A minibinder for an Activator of Hsp90 ATPase homologue 1/2-like domain

The target is an Activator of Hsp90 ATPase homologue 1/2-like C-terminal domain-containing protein, possibly just one domain of it. Its site has strands on one side, helices on the other and loops around the edge.

The target sequence: MMLDPKTDLSFTRRLAAPRALIWECWTSPDHIPHFFIPAPHQVTRCDIDLRVGGRFNTTFLVEGQEMENTGVYLEVVPQTRLVFTDGYSEGWKPAPDPFMTAILDLEDDGAGGTLYTATARHRSPEARKSHEDMGFHDGWGTVADQLERYAQSLS

Our starting binder, three helices in 67 residues: SERARELMREAVELAKEAREAPDEEVSRLVRELIELVEEYAEEAGAKGKSSFSFLLLYYLINIYAGR

Folding the sequences together gives this model.
């Protein structure tokens, strides 16, 4: 994948867990709630239909408020690449104000772990800048830390 | 619109304030941020919760990342 510096934010990190397990965590509704948002907030619902155009829907409980996120998968390459977006809902219904497309690339790190690349692609340089100013690197880094710990707990 | 841009700038600044706030203030600031993001959604013409709930997730990830 070719990064566009005008619209993309990205980082790469080694996770001390096998690629197959990282993939399972990201694609299982039972695993998503354990790492997807920072504690103590909760994912109270996760609904996955793992196919191109299939739904990826979550509900968060944050400070007593439920927040719903609706999206679809754009690319599903087992254990290698997962792409999802809030630009559409199931049935290819366009969303009015999408935030981003997430692109996850997974590679073996040569030592039993995973090279984990997370990319957020935005519809404008202004959206990219807002996300960066809000702490993309710290926030997505925290999710990666939680993912690593959770994946290790399964092995 | 100009109002939506202003609200986004205010949301970013409130999120930065919440990152540095004492733990006892964080919940209040997060509730203010939720209201501001909802006002942004209305001003930007957005419907449904998906894009603005995801944006709020990034505010909250950022606020709690160092705690």
């Amino acid at each position: 994948m070719m990064l566009d510096p005008k619209t993309d934010l990205s980082f790469t990190r080694r996770l001390a867990a096998p690629r197959a397990l990282i993939w399972e965590c990201w694609t299982s509704p039972d695993h998503i709630p354990h790492f997807f948002i920072p504690a103590p907030h909760q994912v109270t619902r996760c609904d996955i239909d793992l196919r191109v155009g299939g739904r990826f829907n979550t509900t968060f409980l944050v400070e007593g408020q439920e927040m719903e996120n609706t999206g679809v998968y754009l690319e599903v390459v087992p254990q290698t690449r997962l792409v999802f977006t809030d630009g559409y809902s199931e049935g290819w219904k366009p969303a009015p104000d999408p935030f981003m497309t997430a692109i996850l690339d997974l590679e073996d790190d040569g030592a039993g772990g995973t090279l984990y690349t997370a990319t957020a692609r935005h519809r404008s340089p202004e959206a990219r800048k807002s996300h960066e100013d809000m702490g993309f690197h710290d926030g997505w880094g925290t999710v990666a830390d939680q993912l690593e710990r959770y994946a290790q707990s399964l092995s | 619109s100009e109002r939506a841009r202003e609200l986004m700038r205010e949301a970013v600044e409130l999120a930065k304030e919440a990152r540095e706030a004492p733990d006892e203030e964080v919940s209040r600031l997060v509730r203010e941020l939720i209201e501001l993001v909802e006002e942004y959604a209305e001003e930007a013409g957005a419907k449904g919760k998906s894009s603005f709930s995801f944006l709020l997730l990034y505010y909250l990830i950022n606020i709690y990342a160092g705690r």

Every structure and outcome here is computed, with effects on binding read from models of the complex, not from experiments.

The binder's third helix lies among target residues such as F60, F99, M134 and W140, while its first two helices reach D138 and E63. Mutations are always in the binder, and the residues they contact are the target's. Each variant is built on, and compared with, the working design, the best so far.

We begin with R31Y, A44V, K49N and Y59D. R31 forms a salt bridge with E63, A44 grazes D97, K49 has no steady partner, and Y59 rests on M134. The set is predicted to be very damaging, and no reliable pose emerges. Losing a salt bridge and putting a charge against methionine could both contribute.

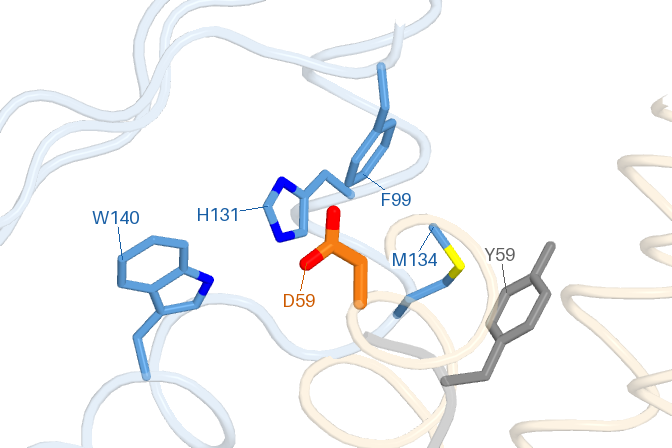
Y59D laid onto the earlier design's pose near M134 and W140, with the old side chain gray, the new one orange and target residues blue. The close-ups each come from a single predicted structure, whose polar contacts are dashed; the discussion ignores those that don't recur across predictions.

Next come Y59I and L60I, where tyrosine meets M134 and leucine meets V62. The modelled interaction gets stronger, and this becomes the working design. I59 keeps M134, while I60 adds H41 and F60 to V62. Branched hydrophobic side chains seem to suit this surface, though we cannot divide the credit.

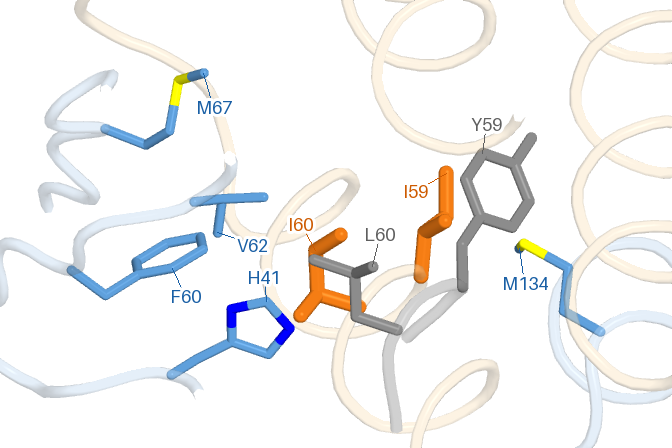
L60I and Y59I, with the target's H41, F60, V62 and M134.

L57E replaces a leucine lying against F36, F60 and N69. This is a predicted loss. Glutamate keeps all three neighbours and even hydrogen-bonds to N69, but one bond probably cannot repay the cost of burying a charge beside two aromatic rings.

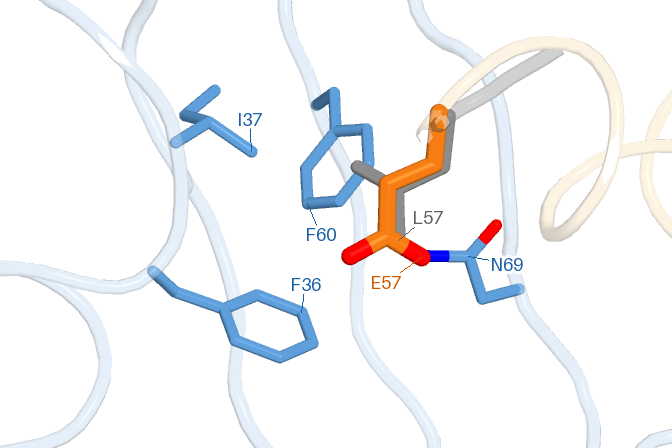
L57E among the target's F36, I37, F60 and N69.

Now we combine S27K, L55V, I59W and I61Y. S27 hydrogen-bonds to E63, L55 touches F99, I59 touches M134, and I61 sits against I37, P38, G139 and V143. The predicted loss is large, with no trustworthy pose. Two added aromatics might crowd the interface, but there are no dependable contacts to check that against.

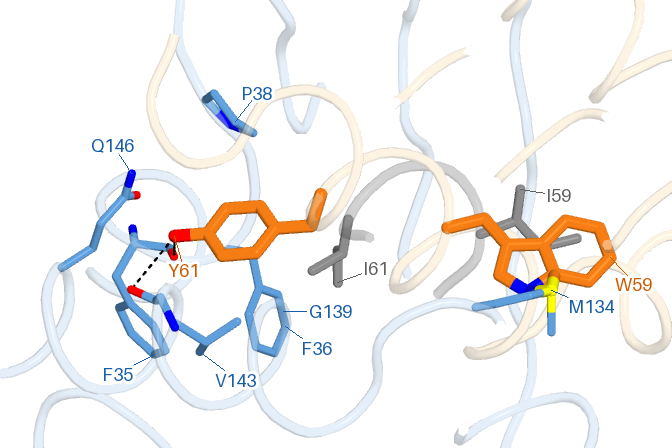
I61Y and I59W near the target's F36, P38, M134 and V143.

Y58N changes a tyrosine in the third helix that contacts F99, M100 and W140. It is predicted to be highly advantageous, and we carry it forward. Asparagine still touches F99 and M100, and now hydrogen-bonds to both H131 and W140. This spot looks hydrophobic, but its histidine and tryptophan offer polar ring nitrogens, which a small amide appears well placed to meet.

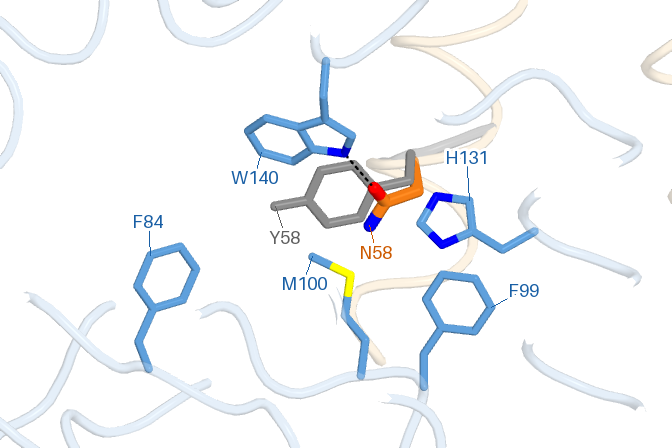
Y58N beside the target's F99, M100, H131 and W140.

Consider Y40E with A65Q. Y40, in the second helix, hydrogen-bonds to D97, and A65, just past the third, touches D138 and T142. The modelled interaction weakens. Q65 adds G139, but E40 has no steady contact. Trading a hydrogen-bond donor for a negative charge near an aspartate is a plausible cause.

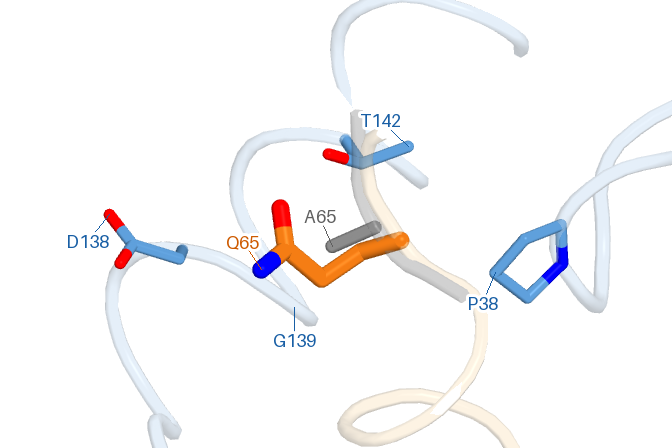
A65Q with the target's D138, G139 and T142.

K49A, F54R, L57I and I60M arrive together. K49 hydrogen-bonds to Q65, F54 nestles among residues including F84, T85 and M100, L57 contacts F36, F60 and N69, and I60 spans H41, F60 and V62. They are predicted to be very harmful. I57 keeps its neighbours, but A49 loses its bond, the binder's M60 retains only V62, and R54 gives up F84 and T85. A charge in that largely hydrophobic pocket is a likely contributor.

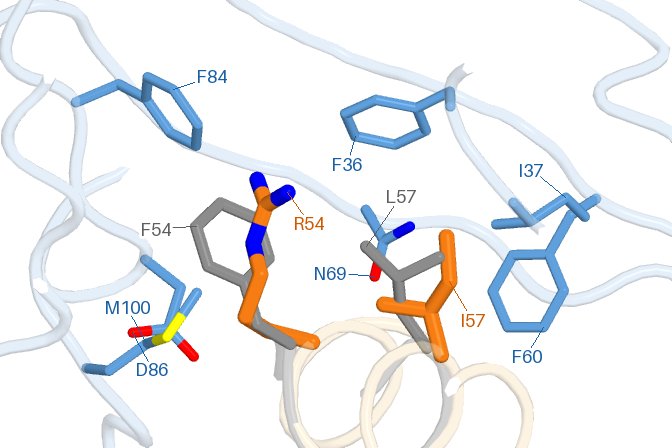
F54R and L57I, with the target's F36, F60, F84 and M100.

Then we have F52A, L56F, I61W and N62G. F52 and L56 both lean on M67, I61 touches I37, P38, G139, W140 and V143, and N62 meets M134 and G135. The result is a predicted gain, and all four join the working design. The backbone of A52 hydrogen-bonds to that of T70, and F56 covers F60, V62 and M67. W61 packs against F36 and bonds to its backbone, while G62 hardly touches the target. The larger rings may fill the site better as the smaller residues make room, though no mutation is isolated.

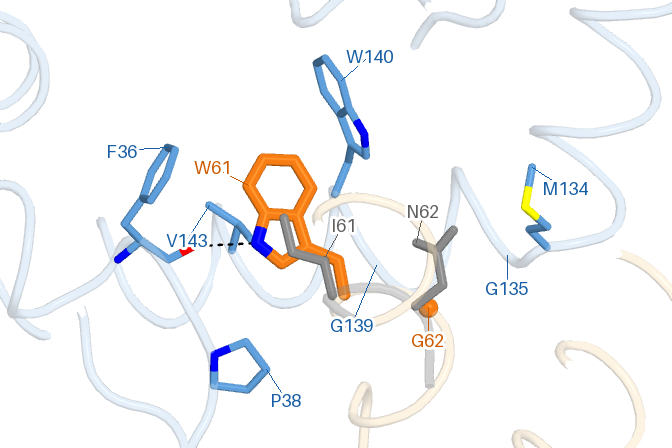
I61W and N62G near the target's F36, M134, W140 and V143.

K16Y and N58F alter a first-helix lysine touching D133 and the asparagine bonded to H131 and W140. The modelled interaction gets much weaker. Y16 still touches D133, and F58 keeps its neighbours but forms neither hydrogen bond. That fits the earlier suggestion that position 58 is a poor place for a ring.

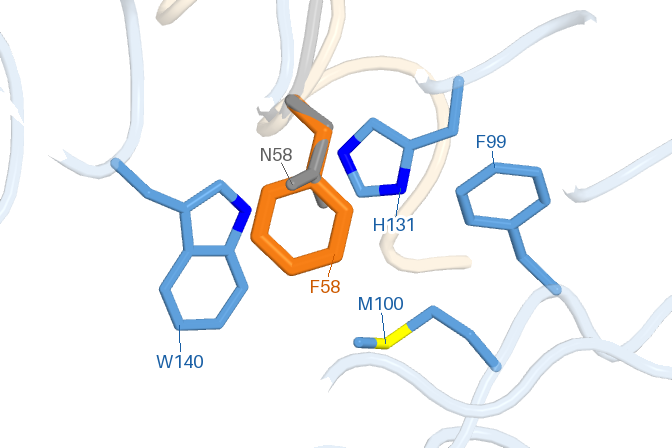
N58F among the target's F99, M100, H131 and W140.

Take R19F and F54M. R19, in the first helix, forms a salt bridge with D138 and bonds to the backbone of D133, while F54 fills the pocket by N69, T70 and F84. The pair is predicted to be harmful. F19 offers only packing, and M54 loses N69 and T70. Methionine may fill the pocket less fully than a ring, but either change could be responsible.

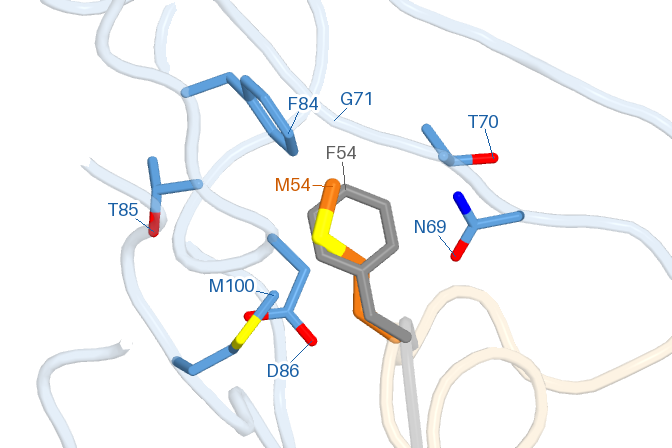
F54M with the target's N69, T70, F84 and M100.

W61P replaces the tryptophan that bonds to F36 and reaches I37, G139, W140 and V143. We see a large predicted loss. Proline touches only P38, G139 and V143, and the hydrogen bond is gone. Lacking a backbone NH, it probably also disturbs the helix that carries most of the interface.

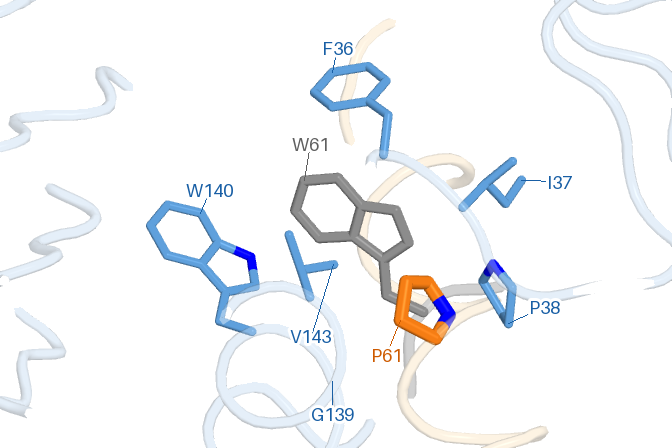
W61P beside the target's F36, P38, W140 and V143.

With R19Q and I60M, we change the arginine paired with D138 and the isoleucine against I37, H41 and V62. They are predicted to be tolerated, with no clear gain, so the working design stays. Q19 bonds to the backbone of M134, and the binder's M60 keeps H41 and V62. The salt bridge appears dispensable here, perhaps because glutamine supplies another polar contact.

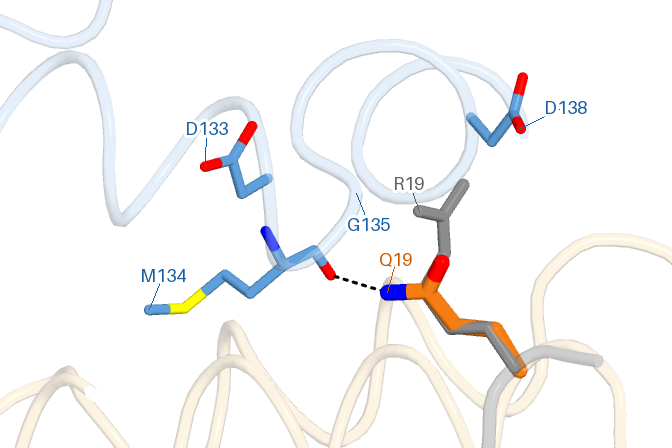
R19Q near the target's D133, M134, G135 and D138.

Now come K16R, S27K, S53T and L57V. K16 touches D133, S27 bonds to E63, S53 in the loop contacts D97, and L57 meets F36, F60 and N69. The combination is predicted to be severely damaging. R16 gains a salt bridge with D133, but K27 loses the hydrogen bond, T53 only skims the surface, and V57 falls short of F36. Those losses seem to outweigh the new charge pair.

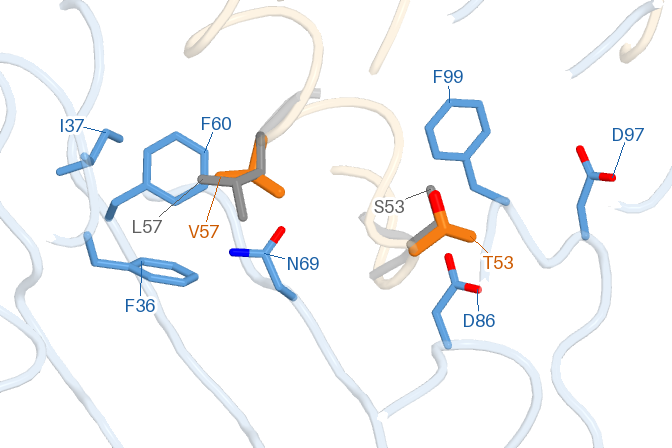
L57V and S53T, with the target's F36, F60, N69 and D97.

Another variant carries R19T, L55Q, N58D and W61N. R19 pairs with D138, L55 lies on F99 and M134, N58 bonds to H131 and W140, and W61 covers F36 through to V143. The modelled interaction is far weaker. T19 loses steady contact, while Q55 keeps its neighbours. D58 and N61 preserve their hydrogen bonds but shed packing. Those bonds evidently do not suffice, perhaps because a hydrophobic face has become too polar.

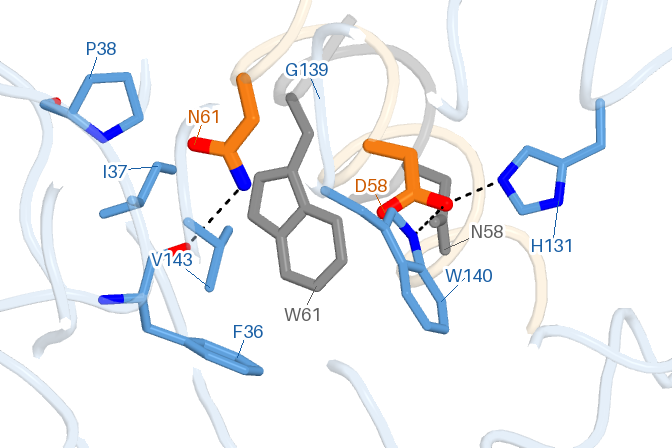
W61N and N58D near the target's F36, P38, H131 and W140.

R19T also appears with L57V, N58M and Y64F. Beforehand, R19 pairs with D138, L57 reaches F36, N58 bonds to H131 and W140, and Y64 rests on P38, P40 and H41. This brings a heavy predicted loss. T19 disengages, V57 misses F36, M58 makes no hydrogen bonds, and F64 loses P40. Each gives something up, so the cost may be shared.

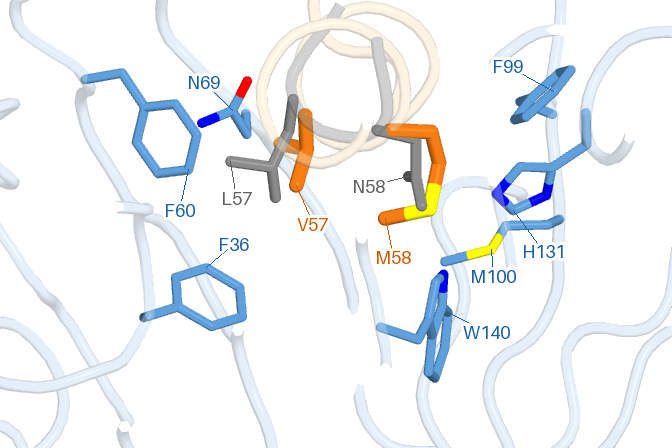
N58M and L57V among the target's F36, F60, H131 and W140.

M8F and N58S change a first-helix methionine that brushes S130 and the doubly hydrogen-bonded asparagine. Together they are predicted to be harmless but no improvement, and we do not keep them. F8 packs on F99 and S130, while S58 touches F99 and H131 without either bond. Small size may matter at 58 as much as bonding, or F8 may be compensating.

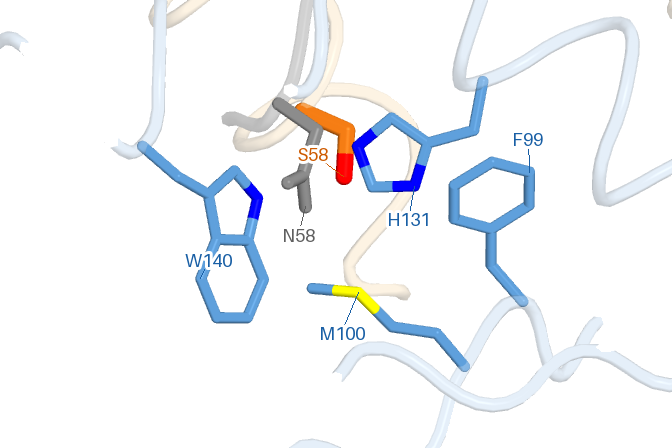
N58S with the target's F99, M100, H131 and W140.

L57M and G62A replace the leucine against F36, F60 and N69, and the glycine that skims M134, G135 and G139. The modelled interaction gets weaker. M57 keeps the same partners, and A62 now packs on M134 and G135, so these contacts do not explain the loss. Subtle crowding is one possibility.

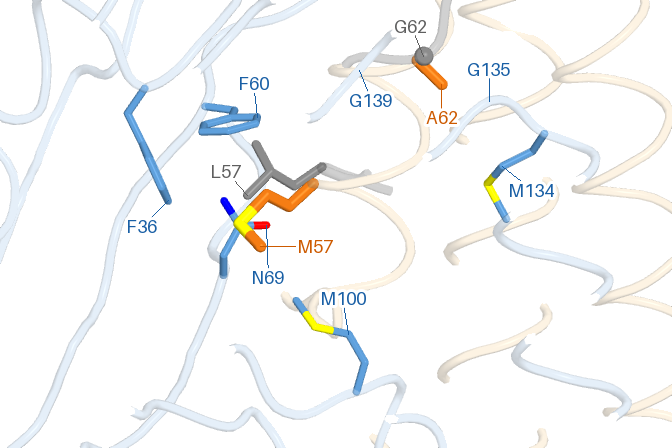
L57M and G62A near the target's F36, F60, M134 and G135.

The best design overall therefore carries F52A, L56F, Y58N, Y59I, L60I, I61W and N62G. Its modelled interface is confident, and its predicted interaction is much stronger than the starting binder's.

Its sequence: SERARELMREAVELAKEAREAPDEEVSRLVRELIELVEEYAEEAGAKGKSSASFLFLNIIWGIYAGR

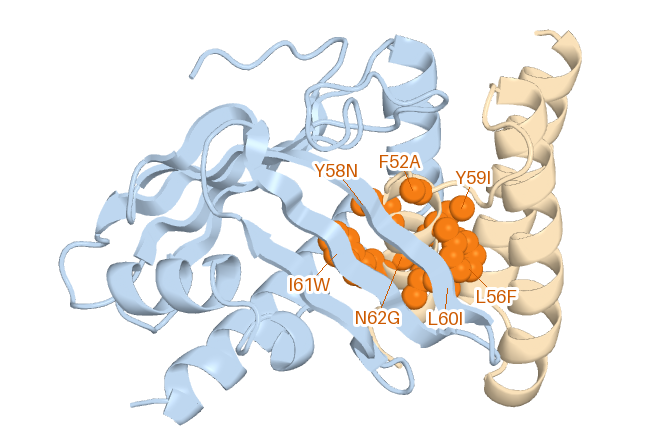
The whole final complex, with the target pale blue, the binder pale orange and side chains that differ from the start as orange spheres.

So what does this target want? The predictions favor a largely hydrophobic third helix, with F54 in the pocket by F84 and M100, F56 over V62 and M67, L57 against F36 and F60, and W61 between F36 and V143. Aliphatic residues at 55, 59 and 60 complete that face, with Y64 by P38 and H41. Position 58 is the exception, where a small, uncharged polar residue is favored, with asparagine bonding to H131 and W140.

Around the edge, the models favor small residues at 52 and 62, and polar partners for the acidic rim: S27 and R31 at E63, and arginine or glutamine at 19, near D138. They argue against charge in the hydrophobic face, bulk at 58, a shorter side chain at 57 and proline at 61. The evidence is most direct for Y58N, L57E and W61P, which were made alone, while the rest is inferred from combined mutations and modelled contacts.